Side-chain and backbone requirements of a nanobody modelled against a GIY-YIG domain-containing protein

The target, a GIY-YIG domain-containing protein from Gammaproteobacteria, has the sequence: MQTTEDCWFLYMVRTASGALYTGITTDVARRFLQHQQGTGAKALRGKGPLTLVFQCPAGDRSRASKLEYRLKQQPRADKLRLVEQQPDNLLLWLTGQP

The starting binder, a nanobody (VHH), has the sequence: EVQLVESGGGVVQPGGSLRLSCAASGFTISNYYLYWYRQAAGIERELIASISPRGSAHYVDSVKGRFTISRDNSENTMYLQMNSLRAEDTGLYYCAALQLPIYSGEPSEVYWGQGTLVTVSS

Predicted starting complex, target first:
């Protein structure tokens, strides 16, 4: 797999308490299953049941990492709006589409 | 009972085409992300294509331009059109569905099919 390969996704998970977790991966279904089974992110262990609330293509690893960083900087209210709106293009959404 | 059932696999010559189907029962695919995976002998299953509930498709580079994923919510079925097939496309092809529960808070479910075999050989 090449670092320039366009195979990365950004996704968001909601915990049982309502907390939002943002991540990137090349395989959202596999990664989500790892989180549910407790073999994924430490922050999500014991936080189930988990809900996948958003995913979108995010480009290569570098672009996906930049999108992840930008989304993590958003206030919770904006993340909830993202989940409600379910945009197909995250970069466009992040640039403040009116 | 929830099922995903793949069909359309078979033996084809290099350069040929196949169309795979993934029919869902026990749930409706409308709010699901749908995926095709491929597994060659001795290799872990790899994601090759995905399609969002709204129809936005994404592909790994090895199949881009040759494969087309689509969904037909009225038939509760997803498809994979495979053109310009190569020997390295040989393997078991699985579909998967991952729920995106909008506004509920219900946990997401991941459903898997059993696979359909595609063999590309001269």

The site centres on the target strand running from T51 to Q55, flanked by F9, the helix bearing R30, F32 and Q36, and the stretch from E84 to D88. The nanobody's CDR3 lies along this strand, CDR1 meets target Q55, and CDR2 and the framework reach target D6, F9 and D27. Both chains are numbered sequentially, without an antibody numbering scheme. All structures and binding outcomes here are predictions, untested by experiment. Each variant is made from, and compared with, the working design, meaning the best one so far.

1. G105Y, in CDR3, is predicted to improve binding. The glycine only grazes target R14 and T51, whereas the tyrosine rests against target R14, A16 and G18, and binder L100 gains contact with target L52 and F54. The benefit may come from the added surface or from replacing a flexible glycine with a residue that steadies the loop. This variant becomes the working design.

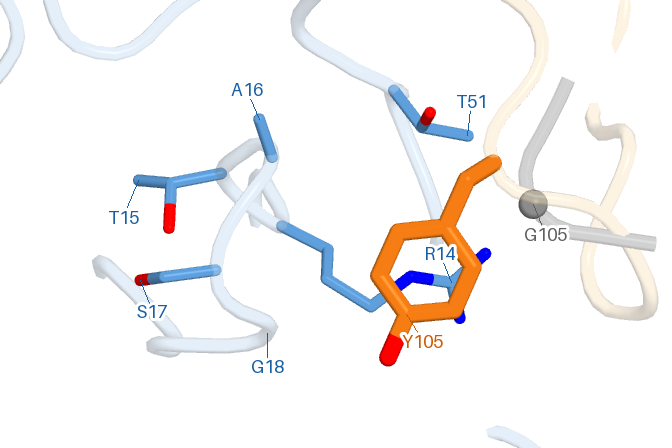
G105Y, with the old residue in gray, the new side chain in orange, and target residues including R14, A16, G18 and T51 in blue. Only one of the repeated predictions is pictured each time, with dashes for its possible hydrogen bonds; a bond that most other predictions lack is treated as absent in the text.

2. Y33F in CDR1 and I102P in CDR3 together give a better predicted binder. Binder position 33 lies against target Q55 with or without its hydroxyl. The proline keeps isoleucine's backbone hydrogen bond to target R14 and its contact with Q86, but gives up target V53 and V83, while binder Y105 leaves target G18. The contacts do not explain the gain; proline may stiffen the loop, but neither mutation is isolated. Both are carried forward.

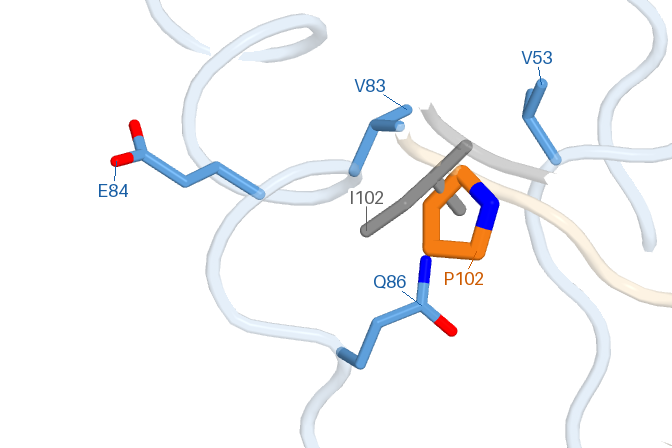
I102P beside target V53, V83, E84 and Q86.

3. With Q99E and P101L, both in CDR3, the variant comes out far ahead in the prediction. Binder position 99 remains at the fringe of target L52. Leucine, like proline, leans on target T51, but adds a backbone-to-backbone hydrogen bond with target L52, plausibly because it has the amide hydrogen that proline lacks. Binder F33 and Y35 gain contact with target L52 and A29, respectively, and binder R54 forms a salt bridge with target D88. The credit cannot be divided, and both mutations enter the working design.

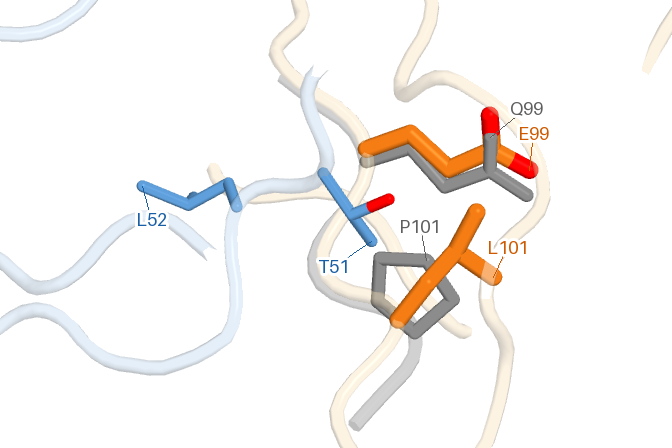
P101L and Q99E beside target T51 and L52.

4. Y59F in CDR2 with L101G in CDR3 leaves predicted binding about the same. Either ring at binder position 59 scarcely reaches target D6. Glycine loses leucine's contact with target T51, yet keeps the backbone bond with target L52 and adds one to R14. This suggests that the main chain at 101 matters more than the leucine side chain. Neither mutation is kept.

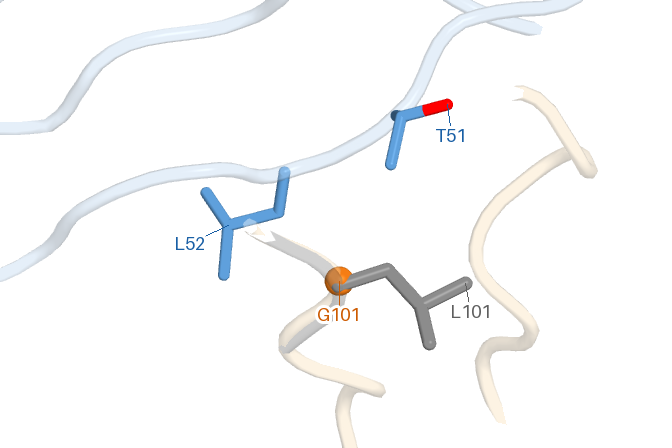
L101G beside target T51 and L52.

5. The CDR3 pair Y103F and E106R performs on a par with the working design in silico. Phenylalanine still lies against target E84 but cannot make tyrosine's hydrogen bond to its backbone. Binder position 106 bonds to target T51 through its main chain, which may explain why a charge reversal is tolerated. The working design stands.

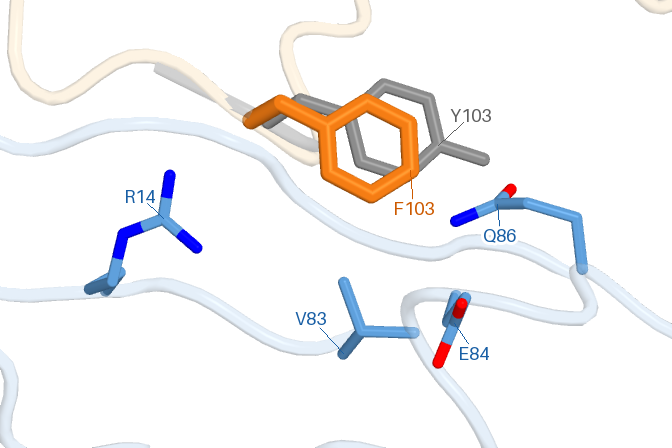
Y103F among target R14, V83, E84 and Q86.

6. P102L and S104E, also in CDR3, come out level in the prediction. Both positions retain their backbone hydrogen bonds to target R14, and leucine takes over proline's contact with target Q86. Binder Y103 loses its hold on target E84, and binder Y105 its backbone bond to target T51, so these interactions appear dispensable in this setting. The pair is not adopted.

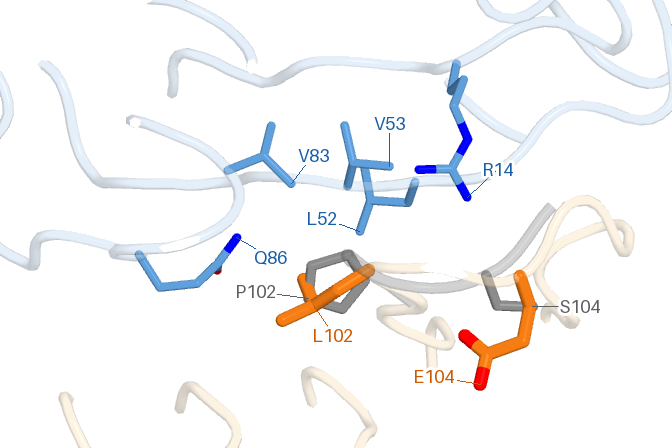
P102L and S104E with target R14, V53, V83 and Q86.

7. Combining E99D and Y103F in CDR3 yields a poorer predicted binder. Phenylalanine again forfeits the hydrogen bond to target E84, while aspartate, like glutamate, only brushes target L52. Binder F33 loses target L52, and framework W112 loses target R30. Since Y103F is tolerated in variant 5, suspicion falls on the shorter acid at 99, perhaps acting through loop shape. The variant is set aside.

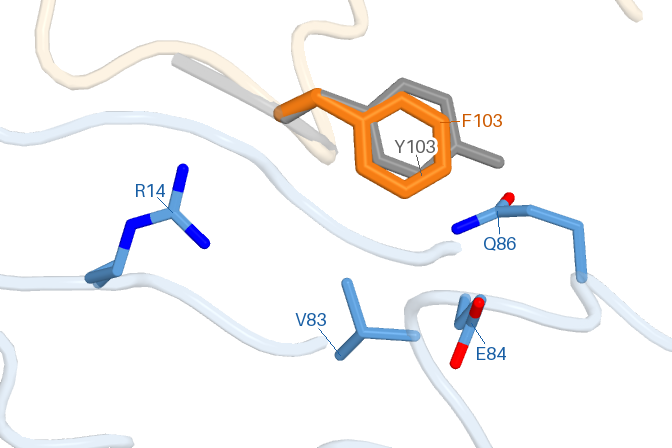
Y103F near target R14, V83, E84 and Q86.

8. S50M in CDR2 with E99W in CDR3 is predicted to impair binding severely. Methionine extends serine's contact with target F9 to P57, while tryptophan, for all its size, hardly meets target L52. Some contacts form elsewhere, but binder F33 loses target L52, and binder Y35 no longer rests on target A29 and Q55. The added bulk may displace CDR1, although either mutation could be responsible. Both are discarded.

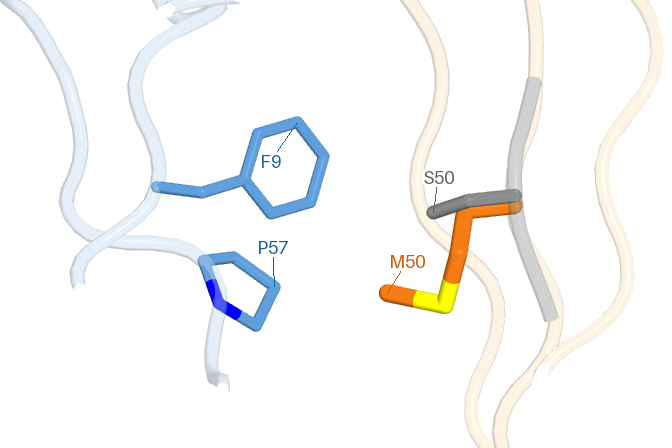
S50M beside target F9 and P57.

9. Y105F alone makes no appreciable difference to predicted binding. This CDR3 ring still covers target R14 and G18, and the backbone still bonds to target T51. Contact with target A16 lapses, as does the packing of binder Y35 against target Q55. The hydroxyl thus seems to contribute little, and the working design retains tyrosine.

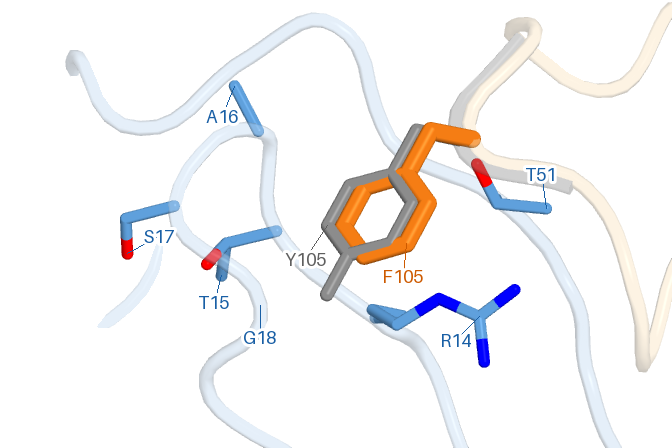
Y105F with target R14 to G18 and T51.

10. Y59H, in CDR2, matches the working design in silico. Histidine, like tyrosine, sits at the limit of contact with target D6, and neighbouring binder V60 picks up target C7. Position 59 is probably too peripheral for the type of ring to matter. The mutation is not retained.

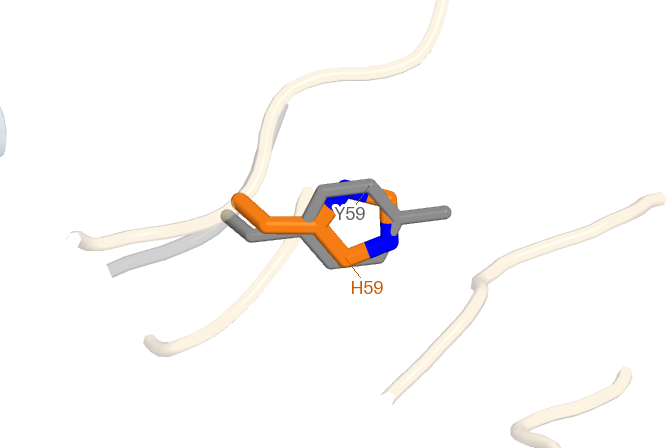
Y59H, with no target residue near enough to be drawn.

11. R54T in CDR2 and S108Y in CDR3 put the variant far behind in the prediction. In the working design, binder R54 bonds to the backbone of target Q86 and pairs with target D88. Binder S108 nestles against target F32 and T51, with hydrogen bonds to target Q36, L50 and L52. The variant cannot be placed reliably on the target, so its contacts are unknown. Tyrosine may be too large for the serine's niche, but the loss of arginine confounds that reading. Neither mutation is kept.

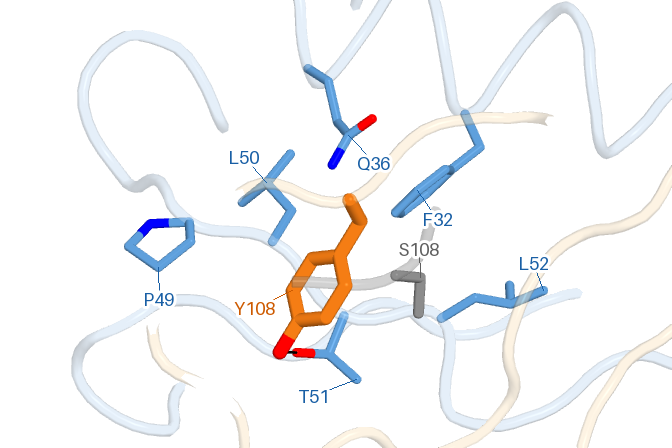
S108Y among target F32, Q36 and P49 to L52.

12. The single CDR3 mutation L101F underperforms in silico. Phenylalanine preserves the contact with target T51 and the backbone bond with L52, and adds a backbone bond to target R14. Binder H58 gains packing against target D6, while binder Y105 loses target A16. These changes do not readily explain the decline, though a bulky ring may fit poorly beside the strand. Leucine stays.

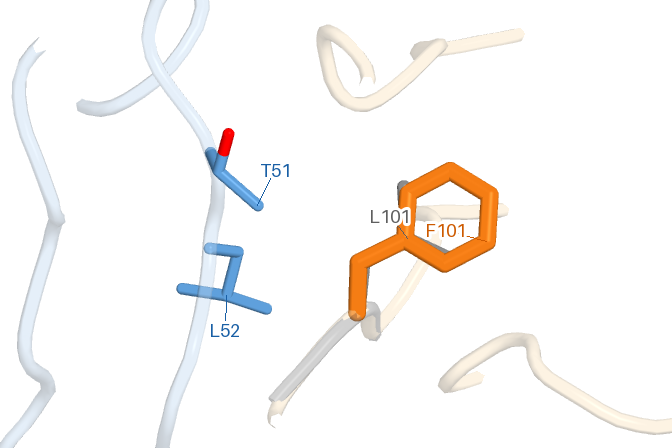
L101F beside target T51 and L52.

13. R54S in CDR2 with E106Y in CDR3 gives a comparable predicted binder. Serine makes no lasting contact, giving up arginine's hydrogen bond to target Q86 and salt bridge with target D88. Tyrosine maintains the backbone bond to target T51. The arginine therefore appears expendable, which points to S108Y as the likelier cause of the result in variant 11. The working design is unchanged.

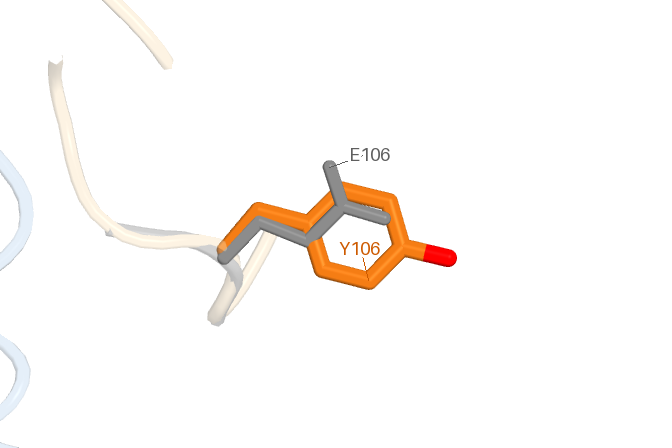
E106Y, with no target residue close enough to appear.

14. P102G, in CDR3, is predicted to impair binding. Glycine keeps the backbone bond to target R14 but has no side chain to lay against target Q86. Binder Y103 and Y105 lose hydrogen bonds to target E84 and T51, and framework K64 loses its salt bridge with target D6. Variant 6, with leucine here, sheds the same hydrogen bonds without penalty, so lost packing or extra flexibility is a more plausible cause. Proline is retained.

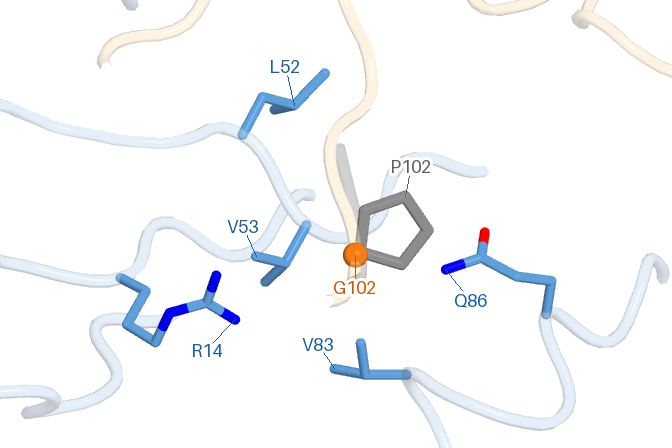
P102G with target R14, V53, V83 and Q86.

15. The CDR2 mutations S50R and Y59F leave the prediction essentially unchanged. Where serine meets only target F9, arginine also reaches target P57 and hydrogen-bonds to the side chain and backbone of target Q55. Binder position 59 stays marginal to target D6. The cost of confining and desolvating a long, charged side chain may offset the new bonds. Since arginine fits, size at 50 is unlikely to explain variant 8 by itself. The pair is not carried forward.

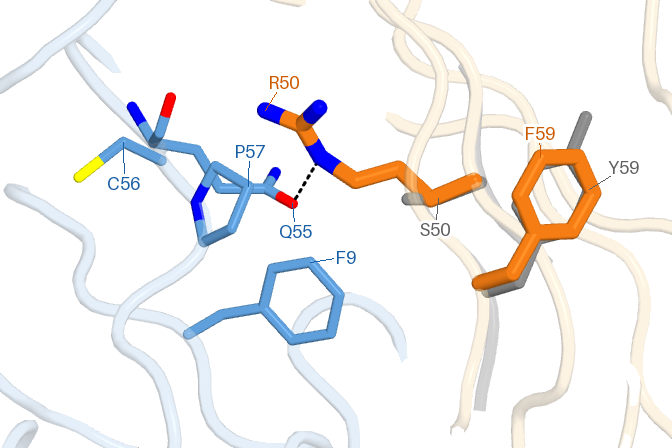
S50R and Y59F with target F9, Q55, C56 and P57.

16. Y103F and Y105P, in CDR3, perform about as well as the working design in silico. Phenylalanine stays against target E84 without the hydrogen bond. Proline surrenders tyrosine's packing against target R14, A16 and G18, along with the backbone bond to target T51. That so much can go suggests that the gain in variant 1 owes something to restraining the loop, which proline could also do. The working design stands.

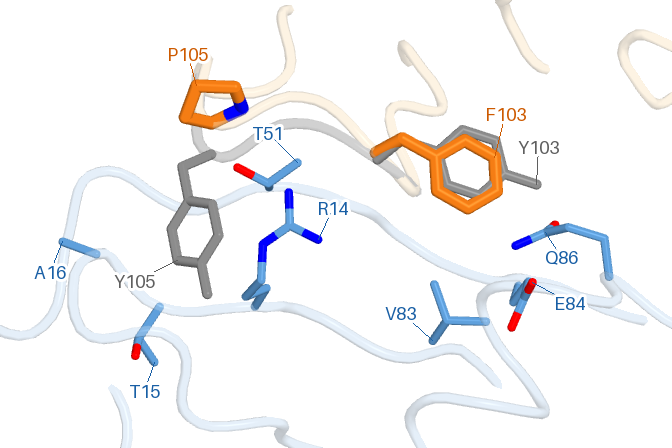
Y105P and Y103F with target R14, A16, T51, E84 and Q86.

17. L101P and Y105D, both in CDR3, make a much poorer predicted binder. The restored proline touches target Q86 instead of T51 and loses the backbone bond with target L52. Aspartate trades tyrosine's contacts for a salt bridge with target R14. Binder F33 and L98 also lose target L52 and V28, respectively. Broken backbone pairing would mirror variant 3, although a cost from the new charge cannot be excluded. Both mutations are dropped.

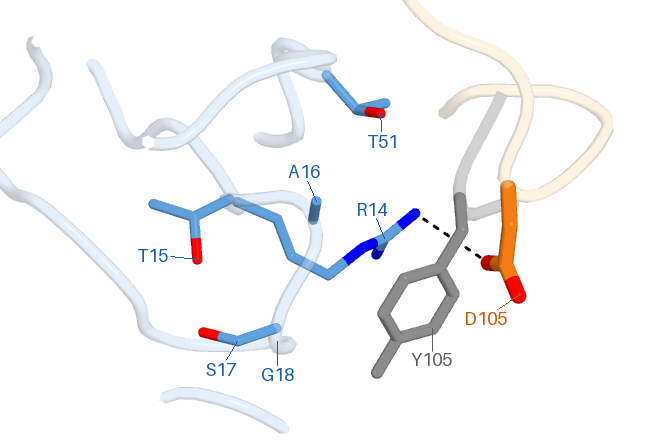
Y105D with target R14 to G18 and T51.

18. Y105F with P107A, again in CDR3, is neutral in the prediction. Phenylalanine keeps target R14, G18 and T51 but not A16. Alanine only skims the region around target P49, on which proline rests, and framework W112 loses target R30. Neither of these contacts appears essential, and the working design remains as it is.

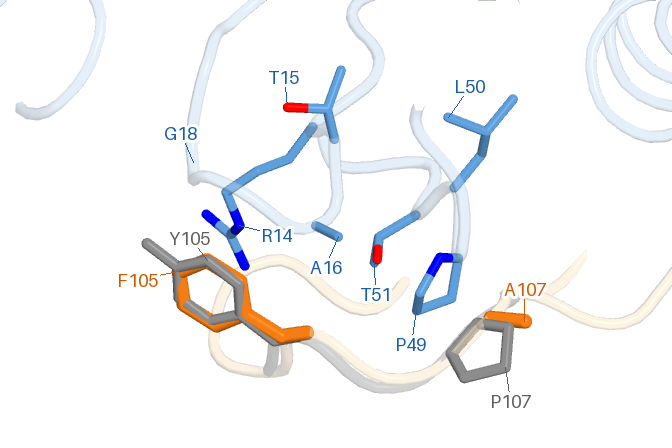
Y105F and P107A with target R14, A16, G18 and P49 to T51.

19. Y35F in CDR1 with E99D in CDR3 comes out behind in the prediction. Phenylalanine retains target A29 but loses both the hydrogen bond and the packing with target Q55, while aspartate remains marginal to target L52. In the framework, L47 shifts from target F9 to D27, and K64 parts from target D6. The missing hydroxyl may matter, but E99D also features in the decline of variant 7, so the cause is unresolved. The variant is not adopted.

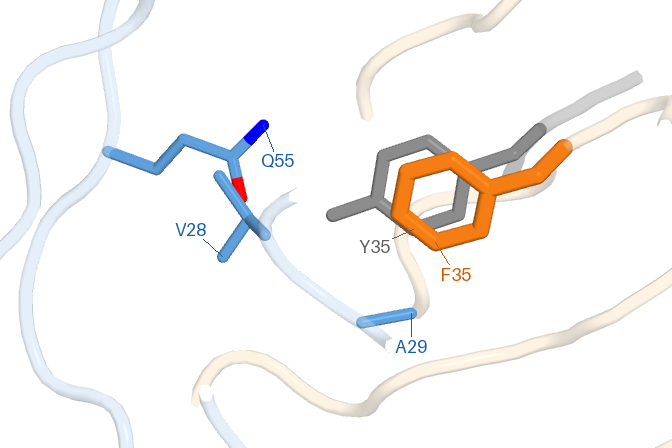
Y35F beside target V28, A29 and Q55.

The best design overall is variant 3, which carries Y33F, Q99E, P101L, I102P and G105Y and is a far better predicted binder than the starting nanobody. Its sequence is: EVQLVESGGGVVQPGGSLRLSCAASGFTISNYFLYWYRQAAGIERELIASISPRGSAHYVDSVKGRFTISRDNSENTMYLQMNSLRAEDTGLYYCAALELLPYSYEPSEVYWGQGTLVTVSS

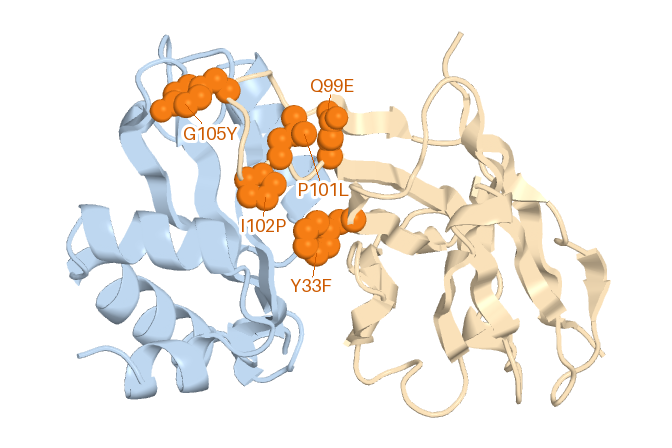
The final complex, with the target in pale blue, the binder in pale orange and the side chains that differ from the start as orange spheres.

The predictions favor a binder whose CDR3 backbone fits the target strand around T51 and L52. In the confidently modelled final interface, binder L101 pairs with the backbone of target L52, the main chain at binder 102 and 104 bonds to target R14, and that at 105 and 106 bonds to target T51. Binder L98, L100 and V110 supply hydrophobic cover for target V28, F32, L52 and V53, and the small, polar binder S108 sits beside target F32 and Q36. Outside CDR3, binder F33 and Y35 set aromatic rings against target Q55, and Y35 and Y37 hydrogen-bond to target Q55 and D27, respectively. Binder positions 37, 98, 100 and 110 are never varied, so their preferences are untested.

Within the binder, the favored choices are a residue with a free backbone amide and moderate bulk at 101, such as leucine; proline or leucine at 102; and an aromatic residue or proline at 105. Glutamate at 99, serine at 108 and tyrosine at 35 are worth preserving, though the evidence comes from paired mutations and direct contacts do not explain the preference at 99. The predictions disfavor glycine at 102 or 105 and phenylalanine at 101 and, less certainly, proline at 101, aspartate or tryptophan at 99, and a large ring at 108. Positions 54, 59, 103, 104, 106 and 107 each accept some substitution, and extra contacts alone do not ensure better predicted binding.